# A minibinder against a DUF3263 domain-containing protein

The binder covers a patch of helix and adjoining loop on its target, a DUF3263 domain-containing protein from Actinomycetes. This surface combines aromatic rings, small residues and a few charges.

Target sequence: MGELTDIEKAILDFENRGWWKYAGAKEGAIFVELGMSSTRYYQRLNVLIEKPEALAYQPMLVRRLQRQRAARRQRRSTHRLSTSP

Starting binder, 92 residues: SEEELRKHERVRREVMENVRELLAKTKNPKERAELKELLRMLERSRNLEEVGKIFYEIIAVLARMFQESKSGELRAAIKRTVRRVSDIFQNA

Predicted starting complex, target first:
């Protein structure tokens, strides 16, 4: 088990700032602060939150993101089965 | 509401302070004009909804300036401004 790279830490720190209804502004800020597209950012973030090093680095954030992803998967499944409450 | 008006005034003031700081470090006339226009928009804003639209404009201008800049000092100032302005809006 290794340490997170500087860019990996920066991605987690950026996400930890809590972005909300200004999604378009977040994309520009990702470009300026991290030098990557939002697509690449989220691809890297999704891989990152599964790494033990990321959980160790920011446990509250990582656990929250894991819960949010699981909840989104659950909502999509429930929505597709819309006849179920 | 009075709480929303106070929040608007605080956000406007703090964001304008950060844009002015960047303006002081910006030499390119076109970029200076864009930053001054952002300041005018902020000054005239009446509520948080309007400021939220201006936030998008601020980031768009700063991202373009960052992409075009070769100066490490200016790039660092832009990054700092983006971070600070974004924090203001997130805590609003």
């Amino acid at each position: 088990m290794g340490e997170l790279t500087d860019i990996e830490k920066a991605i987690l720190d950026f996400e930890n700032r809590g972005w909300w209804k200004y999604a378009g502004a977040k994309e520009g800020a990702i470009f300026v602060e991290l030098g990557m597209s939002s697509t690449r950012y989220y691809q890297r973030l999704n891989v990152l939150i599964e790494k033990p090093e990321a959980l160790a680095y920011q446990p509250m954030l990582v656990r929250r993101l894991q819960r949010q992803r699981a909840a989104r998967r659950q909502r999509r499944s429930t929505h597709r089965l819309s006849t179920s409450p | 509401s009075e709480e929303e008006l106070r929040k608007h005034e605080r956000v406007r003031r703090e964001v304008m302070e950060n844009v002015r700081e960047l303006l002081a470090k910006t030499k390119n006339p076109k970029e200076r004009a864009e930053l001054k226009e952002l300041l005018r928009m902020l000054e005239r804003s009446r509520n948080l909804e309007e400021v939220g639209k201006i936030f998008y404009e601020i980031i768009a201008v700063l991202a373009r300036m960052f992409q075009e800049s070769k100066s490490g000092e200016l790039r660092a100032a832009i990054k700092r401004t983006v971070r600070r302005v974004s924090d203001i809006f997130q805590n609003a």

On the target, Gly18, Trp19 and Tyr22 lie in the loop, while Arg17, Gly24, Ala25, Gly28, Ala29, Phe31, Val32 and Glu33 are helical. The binder meets them with helices 3 and 4. All structures and binding effects here are model predictions, and experiments might show something different.

Each step edits the baseline, the best binder so far, and is compared with it. Residues belong to the binder unless identified as the target's.

## Along the two contacting helices

Step 1. Arg83 in helix 4 forms a salt bridge with target Glu33 and a backbone hydrogen bond to target Arg17, whose like charge lies close by. What does Arg83Val do?

Prediction: The modelled interaction is about unchanged, and the baseline stays. Valine rests against target Glu33. Losing an attraction may be offset by losing a repulsion.

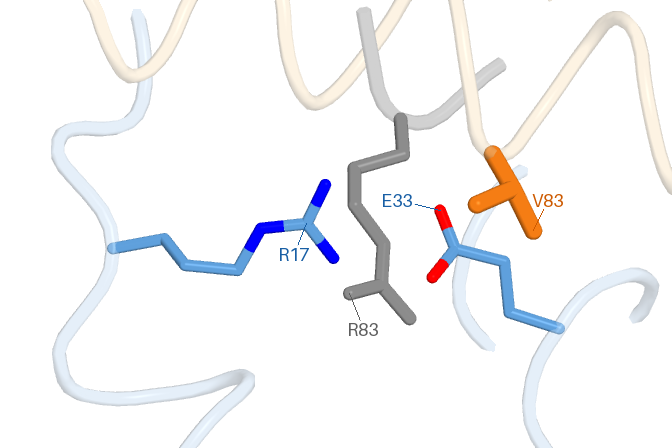
Arg83Val beside target Arg17 and Glu33, with the old side chain gray, the new one orange and target residues blue. In every panel, a dashed line is a polar contact in that particular model; the discussion ignores those that don't recur across predictions.

Step 2. Leu62 in helix 3 only grazes target Val32. How does Leu62Lys fare?

Prediction: It scores below the baseline and is dropped. The variant cannot be placed reliably on the target, so no contacts explain the loss.

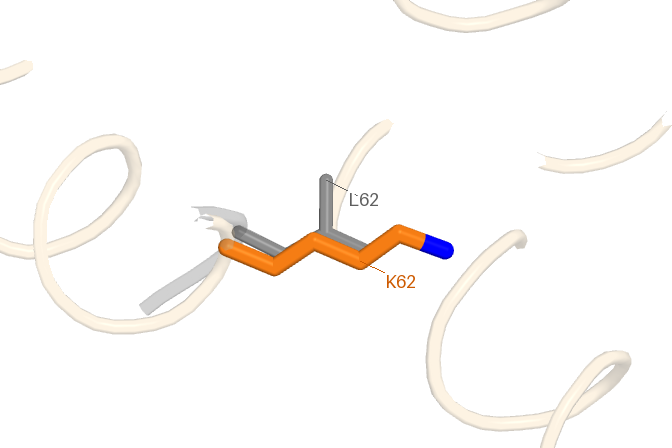
Leu62Lys, with no target residue near enough to draw.

Step 3. Tyr56 in helix 3 lies against target Gly24. What follows from Tyr56Ile?

Prediction: The modelled interaction gets stronger, and Ile56 joins the baseline. It only brushes target Gly24 and Ala25, so perhaps a smaller side chain fits more easily against this flat stretch of helix.

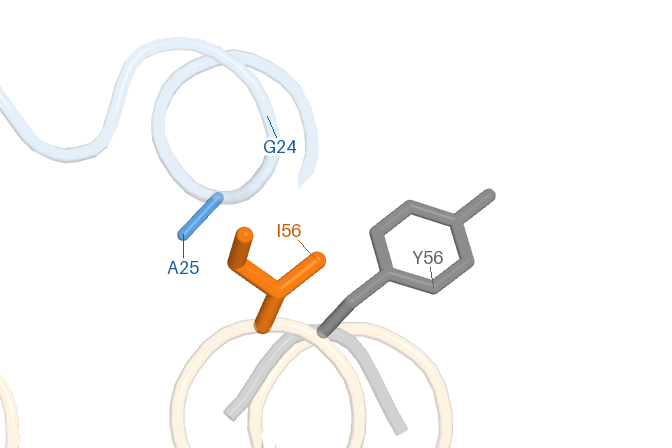
Tyr56Ile opposite target Gly24 and Ala25.

Step 4. Met41 in helix 2 has no lasting target contact, while Gln90 in helix 4 touches target Arg17 and Trp19, hydrogen bonding to the former. What is the effect of Met41Lys/Gln90Leu?

Prediction: The variant is predicted to bind far more tightly, and both edits are kept. Lys41 makes no lasting contact either, and Leu90 meets the same two target residues without the hydrogen bond. Leucine may suit the tryptophan ring and the arginine's hydrocarbon stem, but this step cannot divide the credit.

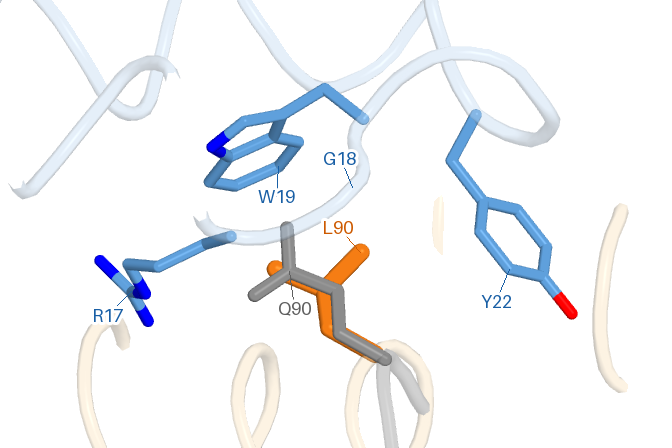
Gln90Leu among target Arg17, Gly18, Trp19 and Tyr22.

Step 5. Ile59 in helix 3 covers target Ala25, Gly28 and Ala29, and Leu90 meets target Arg17 and Trp19. How does Ile59Arg/Leu90Pro compare?

Prediction: The pair scores far below the baseline and is discarded, with no dependable bound structure. Burying a charge or putting proline in a helix could each be costly.

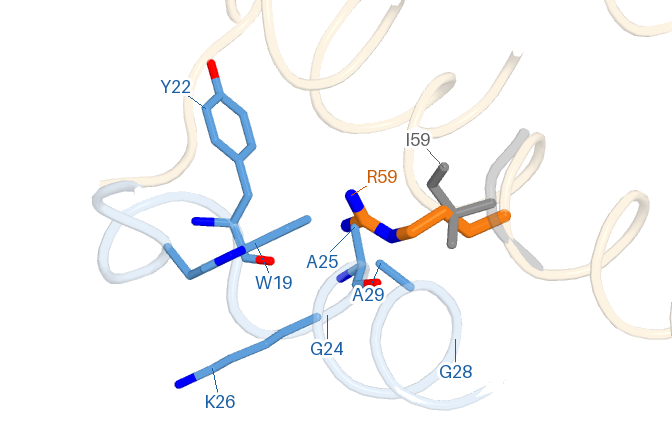
Ile59Arg laid onto the earlier design's pose, near target Trp19, Tyr22, Ala25, Gly28 and Ala29.

Step 6. Phe66 in helix 3 contacts target Phe31 and Val32. Does Phe66Tyr change anything?

Prediction: The edit is predicted to be tolerated, without a gain, so Phe66 stays. Tyrosine keeps both contacts, suggesting that the shared ring does the work, though Arg83 stops packing against target Arg17.

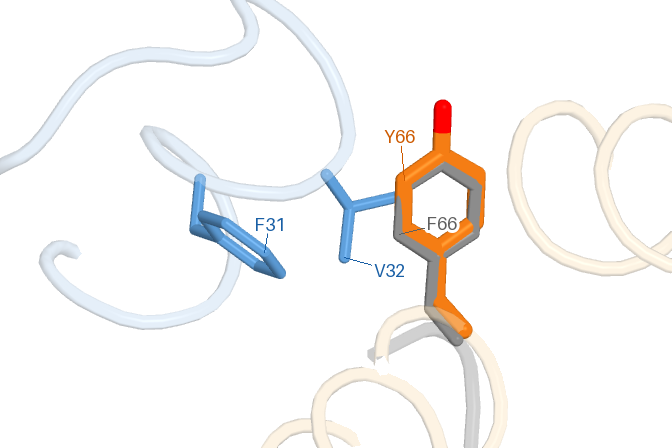
Phe66Tyr beside target Phe31 and Val32.

## Facing the target's loop

Step 7. Leu90 sits against target Arg17 and Trp19. What happens with Leu90Met?

Prediction: The modelled interaction gets weaker, so leucine remains. Methionine keeps both partners and also reaches target Tyr22. Its flexible chain may fit less snugly than branched leucine despite the added contact.

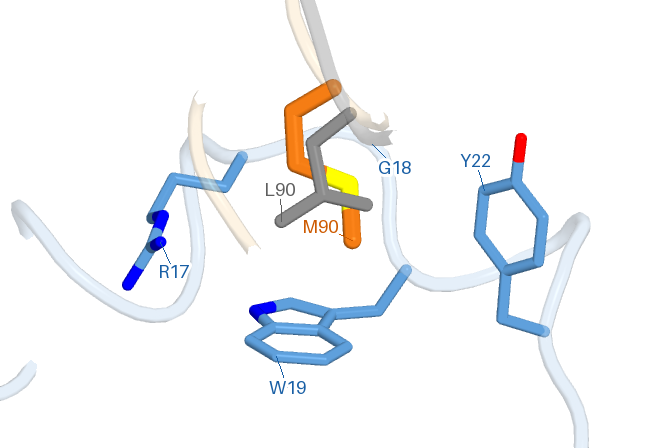
Leu90Met with target Arg17, Gly18, Trp19 and Tyr22.

Step 8. Starting from those same leucine contacts, what does Leu90Lys do?

Prediction: This variant is predicted to bind far more weakly and is set aside. Lysine touches only target Arg17, while Ile56 loses its packing with target Gly24 and Arg83 with target Arg17. A positive charge beside an arginine is probably a poor exchange for covering target Trp19.

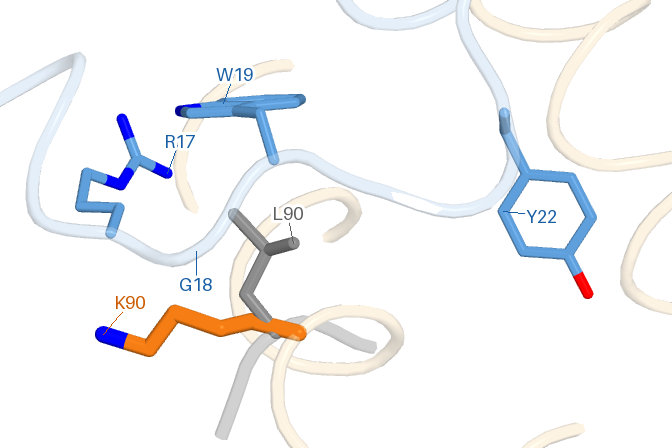
Leu90Lys with target Arg17, Gly18, Trp19 and Tyr22.

Step 9. Ser86 in helix 4 lies against target Trp19. How does Ser86Glu turn out?

Prediction: It is predicted to be severely damaging, and serine stays. Glutamate touches target Trp19 and forms a salt bridge with target Arg17, but approaches negatively charged target Glu33. Val82 loses target Ala29 and Glu33, Arg83 no longer packs against target Arg17, and Leu90 gains target Gly18. Repulsion and crowding probably outweigh the new bridge.

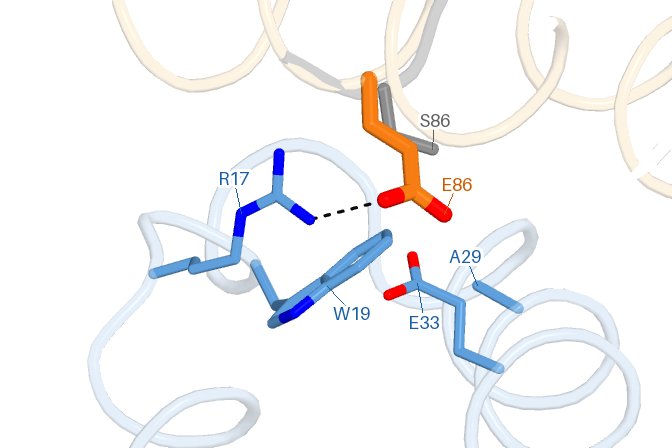
Ser86Glu among target Arg17, Trp19, Ala29 and Glu33.

Step 10. Phe55 in helix 3 rests on target Tyr22 and Ala25. What comes of Phe55Asp?

Prediction: The design scores below the baseline, which keeps Phe55. Aspartate retains only target Tyr22. Leu90 gains that residue too, but Phe66 loses target Phe31 and Val82 loses target Glu33. A short, charged side chain likely covers this nonpolar patch poorly.

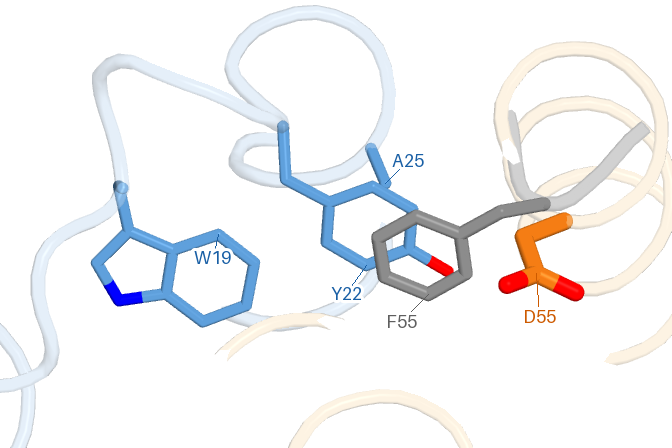
Phe55Asp near target Trp19, Tyr22 and Ala25.

## Outside the contact surface

Step 11. Neither Ile54 nor Val61 in helix 3 consistently touches the target. Does Ile54Val/Val61Lys matter?

Prediction: The pair scores about level with the baseline and is not adopted. Neither new residue engages the target, which probably explains the result.

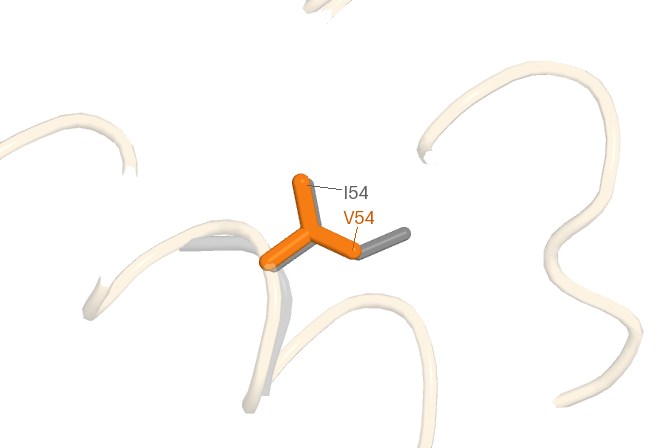
Ile54Val, with no target residue within drawing range.

Step 12. Ala76 in helix 4 also lacks a stable target contact. What about Ala76Arg?

Prediction: The modelled interaction stays much the same, and alanine is retained. Arginine finds no regular partner, and Arg83 loses its packing against target Arg17 at no apparent cost.

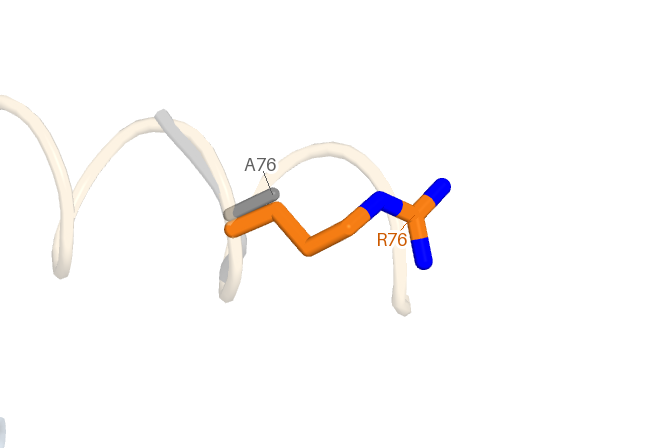
Ala76Arg, with no target residue close enough to show.

## Around target Trp19 and Tyr22

Step 13. Phe89 in helix 4 leans on target Tyr22. Where does Phe89Ile land?

Prediction: The edit is predicted to be advantageous and enters the baseline. Isoleucine keeps the contact, while Phe55 gains target Trp19 and Leu90 gains target Tyr22. Removing the ring may let these neighbours settle closer to the loop.

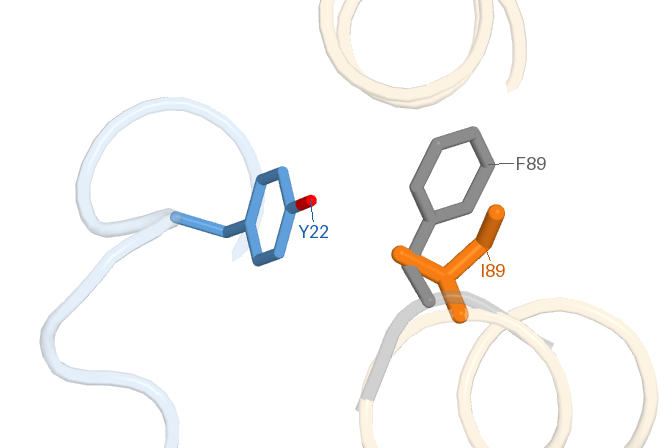
Phe89Ile beside target Tyr22.

Step 14. Phe55 now touches target Trp19, Tyr22 and Ala25. What does Phe55Trp bring?

Prediction: The modelled interaction gets much weaker, and the edit is rejected. Trp55 keeps target Tyr22 and Ala25, but both it and Ser86 lose target Trp19. The larger ring may wedge the surfaces apart.

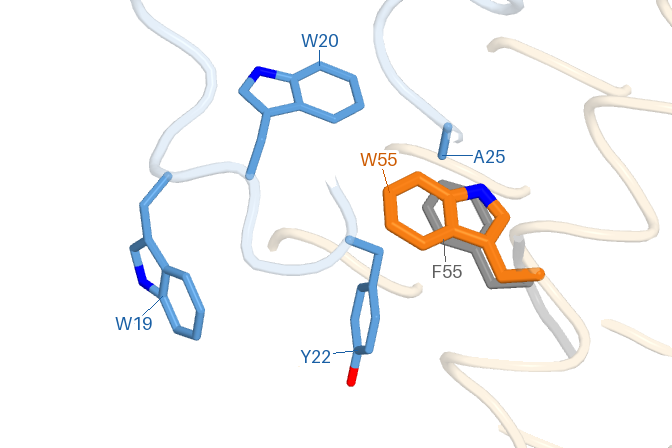
Phe55Trp among target Trp19, Trp20, Tyr22 and Ala25.

Step 15. Ile56 now rests on target Gly24, and Leu90 on target Arg17, Trp19 and Tyr22. How does Ile56Met/Leu90Ala perform?

Prediction: It scores far below the baseline, and neither edit is kept. Met56 merely skims target Tyr22 and Ala25, while Ala90 reaches only target Arg17. Lost packing at either position could be responsible.

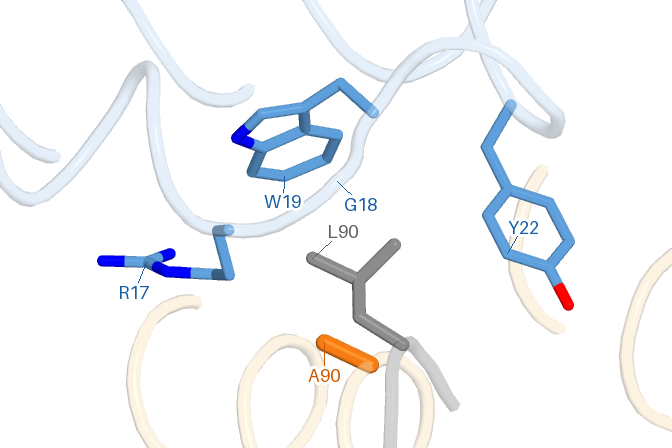
Leu90Ala from the paired edit, with target Arg17, Gly18, Trp19 and Tyr22.

Step 16. With Leu90 again on target Arg17, Trp19 and Tyr22, what does Leu90Ala do alone?

Prediction: The variant is predicted to bind far more weakly, so the baseline stands. Alanine scarcely reaches target Arg17 and Gly18, and Phe66 loses target Phe31. Alanine seems too short to cover the loop's rings, which could by itself account for the previous step's loss.

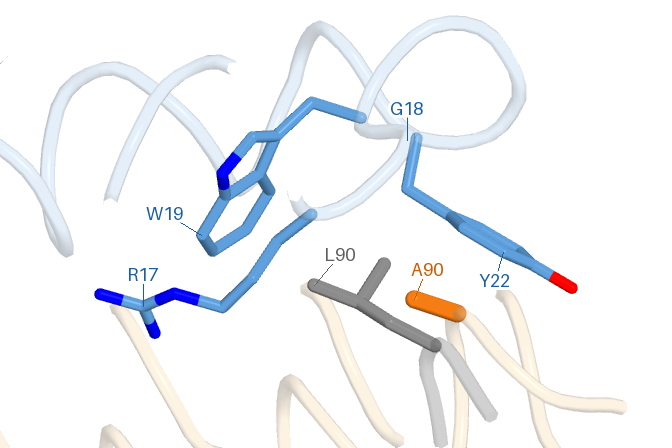
Leu90Ala alone, with target Arg17, Gly18, Trp19 and Tyr22.

## The whole interface

The best design carries Met41Lys/Tyr56Ile/Phe89Ile/Gln90Leu. It scores far above the starting binder, and its interface is modelled with confidence.

Final sequence: SEEELRKHERVRREVMENVRELLAKTKNPKERAELKELLRKLERSRNLEEVGKIFIEIIAVLARMFQESKSGELRAAIKRTVRRVSDIILNA

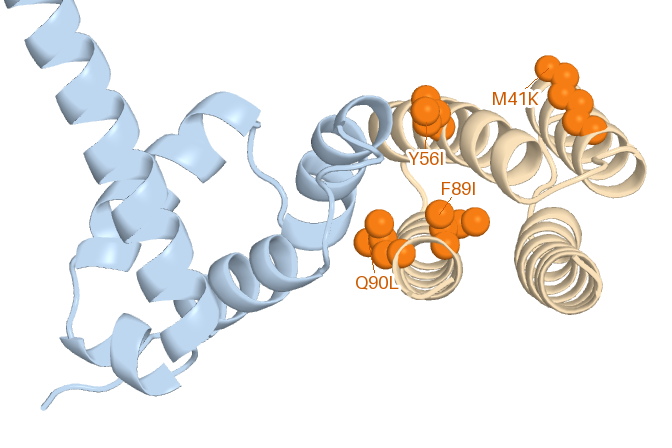
The final complex, with the target pale blue, the binder pale orange and side chains that differ from the start as orange spheres.

Around target Trp19 and Tyr22, the predictions favor nonpolar side chains of closely matched size: phenylalanine at binder position 55, isoleucine at 89 and leucine at 90, with a small serine at 86.

Along the target helix, they favor isoleucine over tyrosine at 56. Ile59 and Val82 cover the target's small residues, though neither is varied alone, and position 66 accepts phenylalanine or tyrosine against target Phe31 and Val32. Asp87 retains a salt bridge to target Arg17, whereas the charge at 83 appears dispensable.

The predictions argue against lysine at 62 or 90, aspartate or tryptophan at 55, glutamate at 86, methionine or alanine at 90, and arginine at 59 combined with proline at 90. Overall, they favor a close nonpolar fit over added charge or bulk.